# Designing a nanobody against a CBM6 domain-containing protein

The target is a CBM6 domain-containing protein from Streptosporangiales, and the chain shown may be just one of its domains. The site is a β-sheet face bordered by loops, including the N-terminal segment. The binder is a 118-residue nanobody, numbered sequentially rather than by an antibody scheme.

Target sequence: MGAVPVVGEATAAPEGYVFAYQGSPTWVLVTMTAARRPDAYEVDLTTRDGRKVKLGNMTVQDGRGTWGATIPVAVHDILVLRFHTPGRDLLARFS

Starting nanobody: EVQLVESGGGLVQPGGSLRLSCAASGYTSGIFFMGWYRQAPGKGREFVAAIMWNGATFYADSVKGRFTISRDNSKNTVYLQMNSLRAEDTAVYYCAAILGRNFSEQYWGQGTQVTVSS

Co-folded model of the target and the binder:
Amino acid sequence: MGAVPVVGEATAAPEGYVFAYQGSPTWVLVTMTAARRPDAYEVDLTTRDGRKVKLGNMTVQDGRGTWGATIPVAVHDILVLRFHTPGRDLLARFS
Amino acid sequence: EVQLVESGGGLVQPGGSLRLSCAASGYTSGIFFMGWYRQAPGKGREFVAAIMWNGATFYADSVKGRFTISRDNSKNTVYLQMNSLRAEDTAVYYCAAILGRNFSEQYWGQGTQVTVSS
Repeated sequence: MGAVPVVGEATAAPEGYVFAYQGSPTWVLVTMTAARRPDAYEVDLTTRDGRKVKLGNMTVQDGRGTWGATIPVAVHDILVLRFHTPGRDLLARFS
Repeated sequence: EVQLVESGGGLVQPGGSLRLSCAASGYTSGIFFMGWYRQAPGKGREFVAAIMWNGATFYADSVKGRFTISRDNSKNTVYLQMNSLRAEDTAVYYCAAILGRNFSEQYWGQGTQVTVSS
């Protein structure tokens, strides 16, 4: 399995990675390695059929941090995770 | 106190191999995620490879097929076998671990230098 890069929507600059594991439950792990400010994110997931699922809030310190959530969808159904901050969004697109 | 100690770095010719080790100590809960990142001069840290508590593995596309991550649960040690090394693999390699019960307990090693040069 590969890592899905987390990039700035406007910049395409990599800031971290998402790891997803299909299991009981299915989960995602987010590891930020070069996050720019702000340090706080609201995280959601959009499924391939367009449904949006709120996953919670992530914070980082000094551009780094980890965060995870169990999710109510299969890994195959994930289209994108979006990380919302004031003024910009980050995204991780699953292929 | 939780400590991660990397070893196995060094100077190697292109096409050569190295095996990195990361030994974890000072913890009482299980290791959820353990893996490797690398940082070349002037660049950000990039993901290399990781292994989960259940044996699932993840690889960056740039190393898939050349690097293999493995774990010795009896020693709480993770290994990175690096084959077919290239100049672009030159970096400081950092071990990272996420422990136990909440994904917010992340630890980093101090790094080990890998240099691929003729």

All structures and effects on binding here are computed, so treat them as plausible estimates rather than measurements.

The target presents aromatic Y17, F19, Y21 and W27, aliphatic L29, and polar T31 and T66. The nanobody meets them with its three loops, CDR1 to CDR3, and with framework residues such as F47. Each step mutates the best design so far, called the reference, and is compared with it.

## The aromatic side chains of the loops

Step 1 combines W53L in CDR2 with F103V in CDR3, and predicted binding is weaker. Binder W53 lies against target W27, whereas leucine finds no steady partner. Binder F103 covers target L29, W67 and G68 and hydrogen-bonds to T66 through backbone, while valine only grazes T66. A new contact between binder R101 and target W27 apparently cannot make up for these losses.

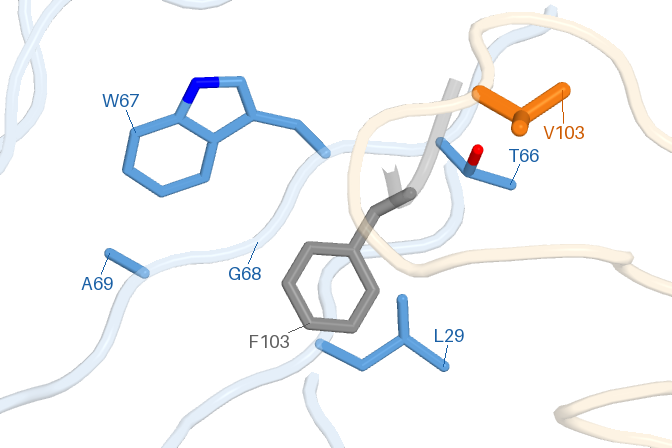
F103V near target L29, T66, W67 and G68, with the old side chain gray, the new one orange and target residues blue. Only one of the repeated predictions is pictured each time, with dashes for its possible hydrogen bonds; the text follows the consensus of the predictions, so the two can differ.

Step 2 pairs F33N in CDR1 with F103E, and the predicted effect is strongly negative. The model can no longer place the binder reliably. In the reference, binder F33 rests on target F19 and L29, and F103 also reaches L29. Polar and charged replacements are probably a poor match for this greasy patch, though their effects cannot be separated.

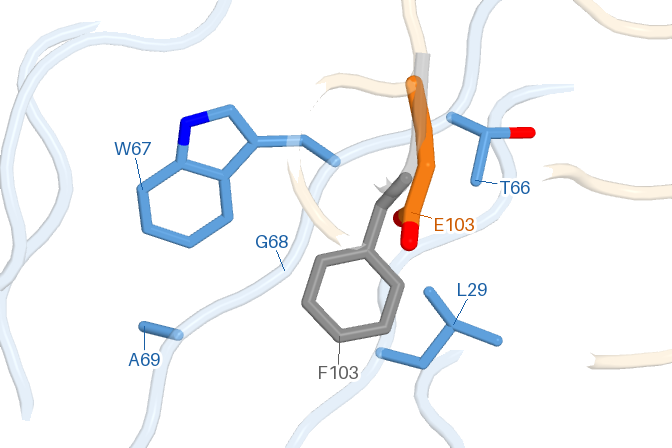
F103E beside target L29, T66, W67 and G68.

Step 3, F58L in CDR2, gives a much poorer predicted binder, again with no dependable docked structure. The original ring spans target M1, F19 and A20. Leucine is also hydrophobic, so the result suggests that this position needs the breadth and flatness of an aromatic ring.

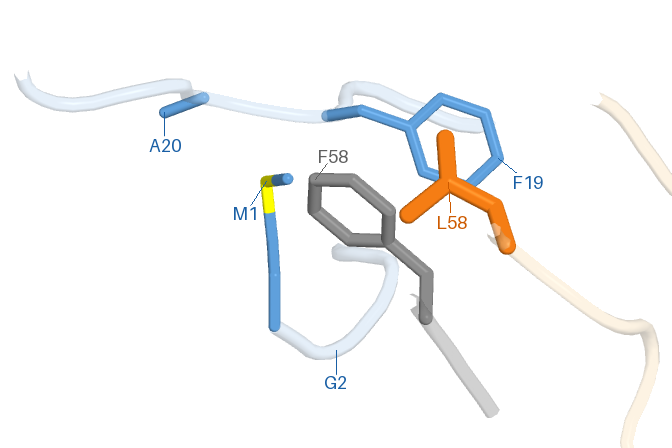
F58L beside target M1, F19 and A20.

Step 4 makes W53L alone, which is computed to be unfavorable. The contact with target W27 disappears, as does that between binder A56 and target Y21. Leucine seems too small to replace tryptophan here. Since W53L is costly by itself, step 1 says little about F103V.

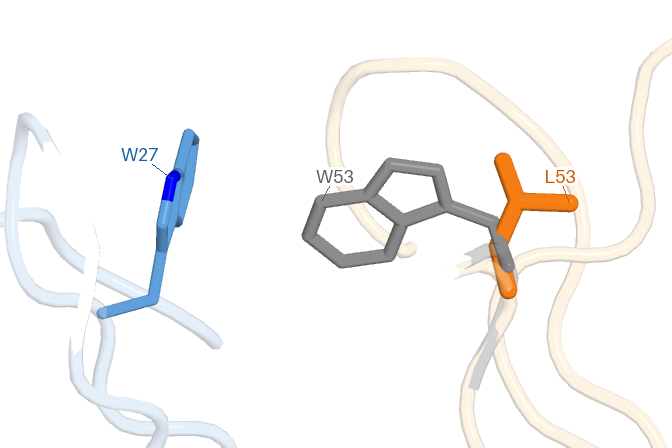
W53L with target W27.

In step 5, F58Y and F103A together make predicted binding much weaker, and the binder's position becomes uncertain. Tyrosine adds a hydroxyl to the ring that meets target M1, F19 and A20, while alanine removes the ring over target L29, W67 and G68. The second is the larger chemical change, but this pair cannot show which matters.

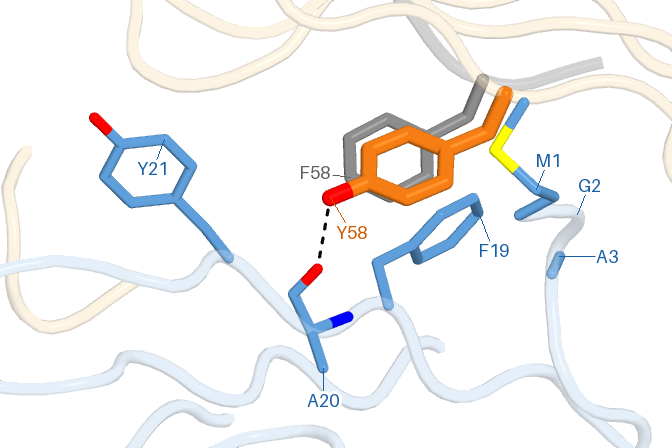
F58Y among target M1, F19, A20 and Y21.

## The tip of CDR2

Step 6 is W53I, and the predicted effect is negative. Like leucine, isoleucine keeps no lasting contact with the target. Both results suggest that reaching target W27 from this position takes a large side chain such as tryptophan's.

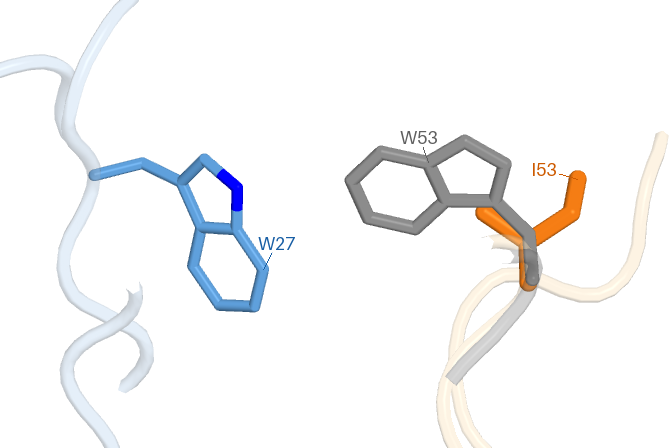
W53I with target W27.

Step 7, A56P, is computed to be unfavorable. Proline touches target Y21 just as alanine does, although binder N54 stops nestling against that ring. Proline restricts the backbone and may distort the CDR2 turn, but the contacts alone offer no clear explanation.

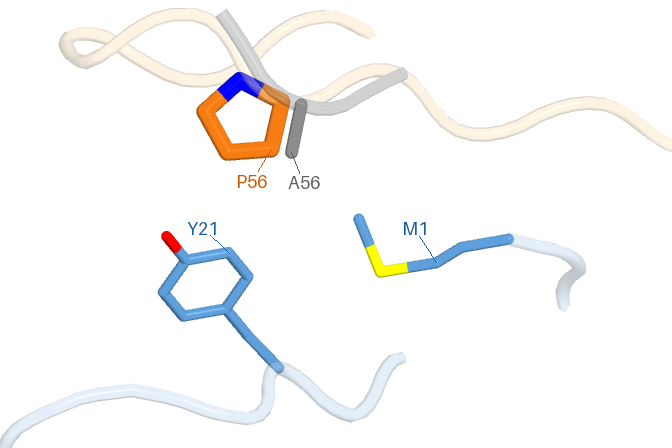
A56P near target M1 and Y21.

Step 8 combines N54I with F103Y, and predicted binding is about the same. Isoleucine stays against target Y21 but cannot form asparagine's hydrogen bond to it. Tyrosine keeps only target L29 among the partners of F103. Meanwhile, binder Q106 gains hydrogen bonds to target T66 and the G65 backbone, and binder W108 reaches target T33. Gains and losses may cancel, and the starting design remains the reference.

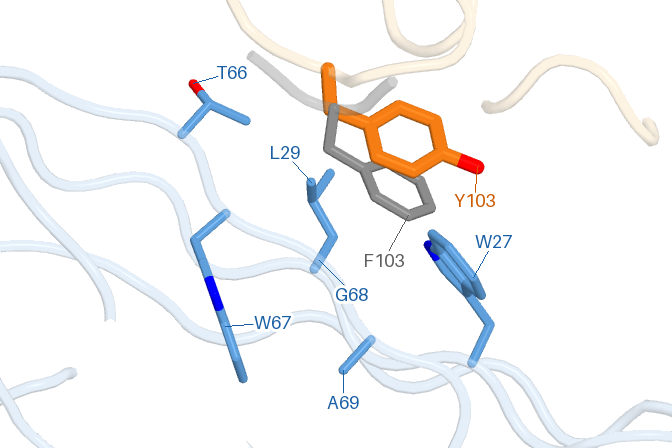
F103Y among target W27, L29, T66, W67 and G68.

## CDR2 and CDR3 near target M1 and T66

Step 9 brings Y59V in CDR2 and E105I in CDR3, and the result is a better predicted binder. Valine preserves the backbone-to-backbone hydrogen bond with target M1, which needs no tyrosine ring. Binder E105 has no steady partner, and isoleucine only brushes target T66. Binder N54 again loses its close fit against target Y21, so that loss need not be harmful.

These small changes do not explain the gain. Both new residues are β-branched and might favor an extended backbone, but neither is tested alone. Both mutations enter the reference.

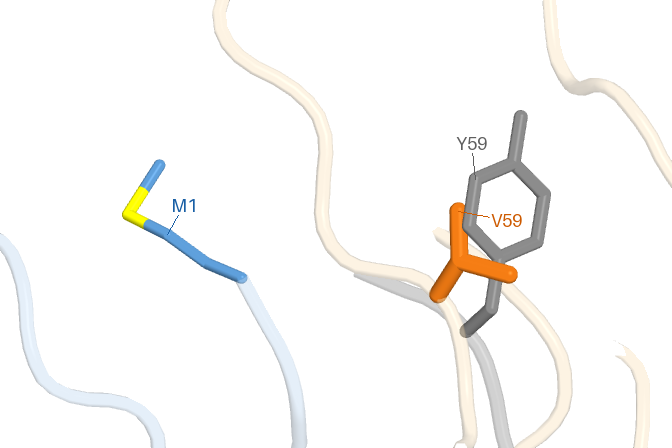
Y59V beside target M1.

Step 10 adds T57L in CDR2 and Q106M in CDR3, and the predicted effect is positive. Binder position 57 goes from a glancing touch on target M1 to a backbone hydrogen bond with it. Methionine at 106 keeps glutamine's contact with target T66 and extends to T31, plausibly because a flexible nonpolar chain suits the threonine methyl groups.

Nearby, binder Y37 gains a hydrogen bond to target T31, and binder S104 forms backbone hydrogen bonds with target T66. Binder F32 and F103 lose touch with target W27, and binder M52 with target Y21. The better fit around the threonines may outweigh these losses. The pair shares the credit and is carried forward.

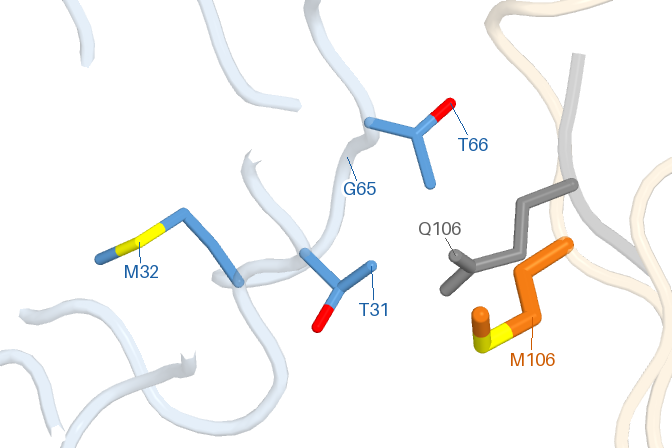
Q106M near target T31, M32, G65 and T66.

With step 11, G100I in CDR3, predicted binding is stronger. Neither glycine nor isoleucine holds a steady contact with the target, but binder F32 regains target W27. The benefit is presumably indirect: replacing flexible glycine may stiffen CDR3 or support the neighboring CDR1. G100I joins the reference.

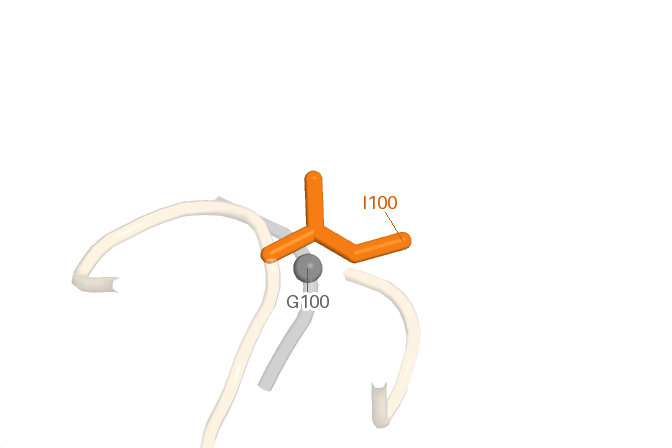
G100I, with no target residue close enough to be drawn.

## The face around target F19, W27 and L29

Step 12 pairs F33I with F58L and yields a far poorer predicted binder, for which no trustworthy arrangement emerges. Both original rings touch target F19, with binder F33 also reaching target L29 and binder F58 reaching target M1 and A20. F58L is already damaging alone in step 3, so this pair cannot reveal the cost of F33I.

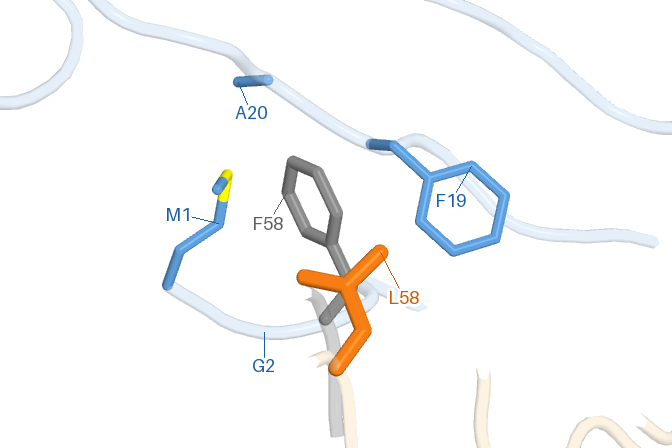
F58L beside target M1, F19 and A20.

Step 13, N54W with S104H, is computed to be unfavorable. Tryptophan keeps a hydrogen bond to target Y21 and adds nonpolar contact with target Y21 and W27. Histidine retains the backbone pairing with target T66 and also hydrogen-bonds to that residue's backbone. The contacts do not account for the decline, a reminder that a richer interface need not be a better one.

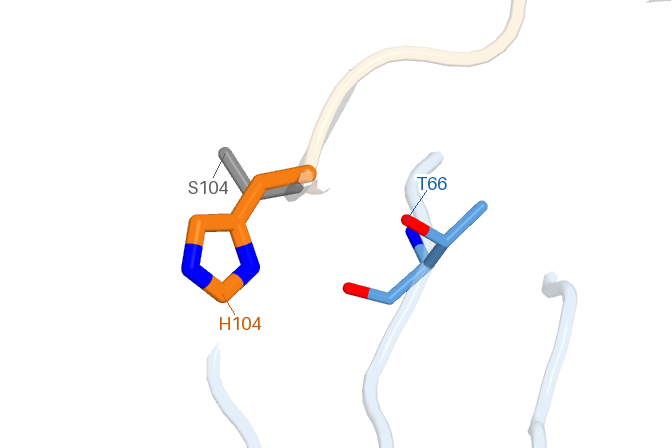
S104H beside target T66.

Step 14 makes F32I in CDR1 together with F58T, and the predicted effect is strongly negative. Binder F32 bridges target W27 and L29, while isoleucine holds neither. Threonine at 58 keeps target F19 but trades M1 and A20 for G2 and A3, and binder V59 loses its backbone bond to target M1. New contacts from binder M52 to target Y21 and binder F103 to target G68 do not compensate. Either missing ring could be responsible.

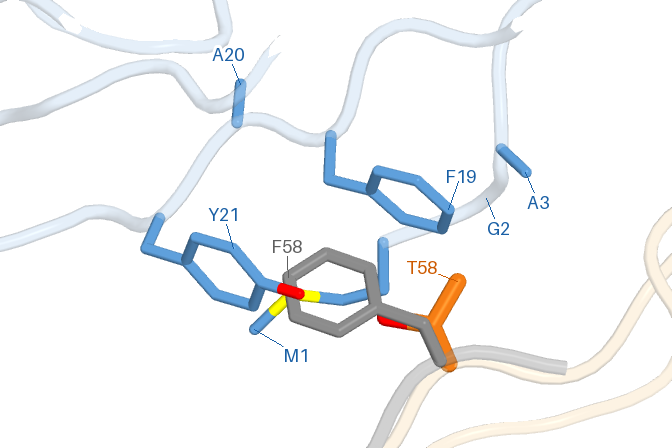
F58T among target M1, G2, A3, F19 and A20.

Step 15 isolates F33I, and predicted binding is much weaker. Isoleucine loses target F19 and scarcely reaches L29. Binder F103 also lets go of target W67, although binder M52 picks up target Y21. A branched aliphatic chain apparently cannot span F19 and L29 as phenylalanine does.

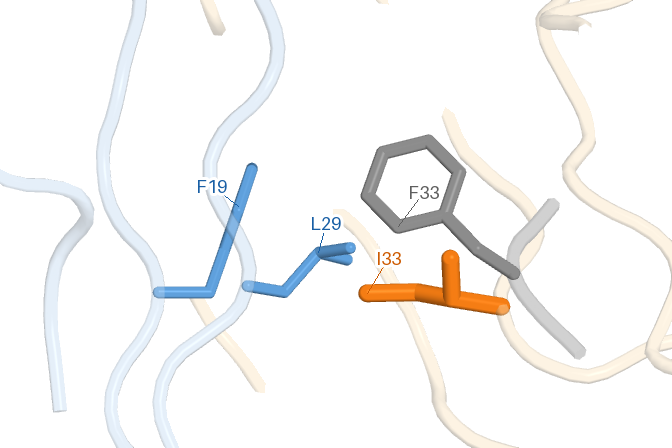
F33I with target F19 and L29.

Step 16 tests F58Y alone, and the predicted effect is roughly neutral. Tyrosine keeps the contacts with target M1, F19 and A20 and adds a hydrogen bond to the A20 backbone, while binder M52 gains target L29. The ring seems to be what counts, with the extra bond bringing no clear benefit. This casts suspicion on F103A in step 5, although the reference has changed since then. Phenylalanine stays at 58.

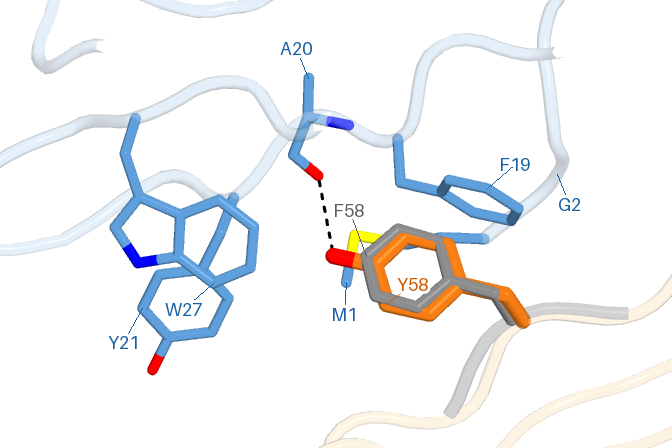
F58Y among target M1, F19, A20 and Y21.

Step 17 combines V59S with I98M in CDR3 and is computed to be highly unfavorable. Serine keeps the backbone bond to target M1, and methionine touches target L29 and T66 as isoleucine does. The losses lie elsewhere: binder F103 leaves target L29 and W67, and binder S104 loses its backbone pairing with target T66. Isoleucine at 98 may help hold CDR3 in shape, but V59S could also contribute.

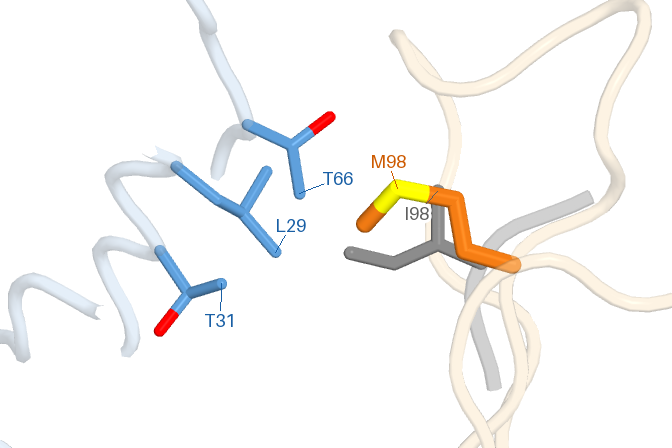
I98M near target L29, T31 and T66.

In step 18, F33R and the reversion M106Q give a much poorer predicted binder, with no reliable placement on the target. Arginine would bring a charge to nonpolar target F19 and L29, and glutamine replaces the methionine that covers target T31 and T66. Since earlier references dock with Q106, F33R is the likelier cause.

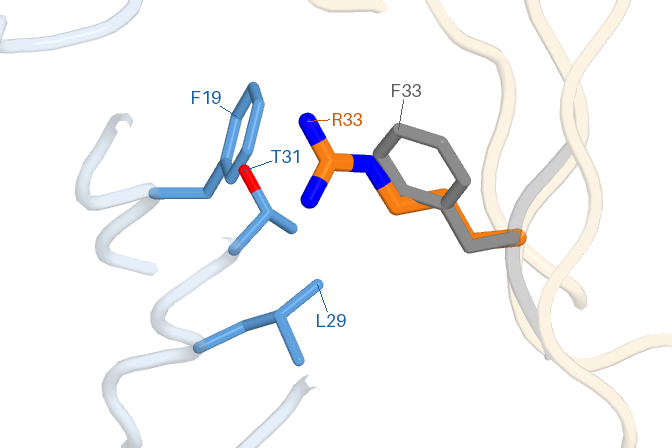
F33R laid onto the earlier design's pose, near target F19, L29 and T31.

Step 19 pairs F58Q with I98Y, and predicted binding is far weaker. The model settles on no convincing complex. Glutamine removes the ring that covers target M1, F19 and A20, and tyrosine may crowd the space that binder I98 fills against target L29 and T66. Either could be enough.

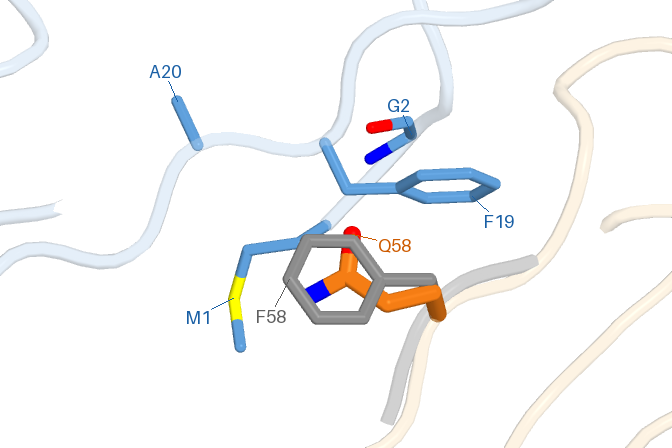
F58Q laid onto the earlier design's pose, near target M1, F19 and A20.

## The interface as a whole

The best design is the reference from step 11, carrying T57L, Y59V, G100I, E105I and Q106M. It is a far better predicted binder than the start, and its interface is modelled with confidence.

Final nanobody: EVQLVESGGGLVQPGGSLRLSCAASGYTSGIFFMGWYRQAPGKGREFVAAIMWNGALFVADSVKGRFTISRDNSKNTVYLQMNSLRAEDTAVYYCAAILIRNFSIMYWGQGTQVTVSS

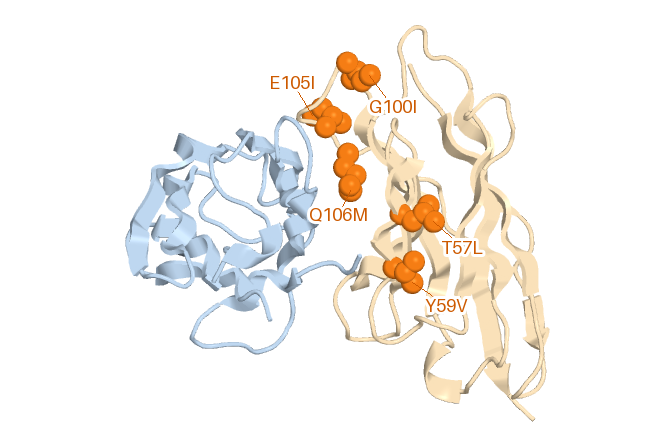
The final complex, with the target pale blue, the binder pale orange and side chains that differ from the start as orange spheres.

The predictions favor aromatic cover for this target's hydrophobic face. The clearest cases are phenylalanine at binder 33, over target F19 and L29, and phenylalanine or tyrosine at binder 58, over target M1, F19 and A20. Tryptophan is preferred at binder 53, even though its contact with target W27 is not prominent in the final model. Binder F32, F103 and I98 also gather around target L29 and look worth keeping, though they are only mutated in pairs. Binder F47, against target A3, Y17 and F19, is untested.

At the edges, the favored design pairs the backbones of binder V59 with target M1 and binder S104 with target T66. Binder N54 and Y37 hydrogen-bond to target Y21 and T31, and nonpolar binder M106 covers target T31 and T66. Positions with little direct contact matter too, as isoleucine in place of binder G100 shows.

The predictions argue against aliphatic replacements for the rings at binder 33, 53 and 58, and against proline at 56. Less directly, they also discourage polar or charged side chains over target F19 and L29, and added bulk at binder 54 and 104 together.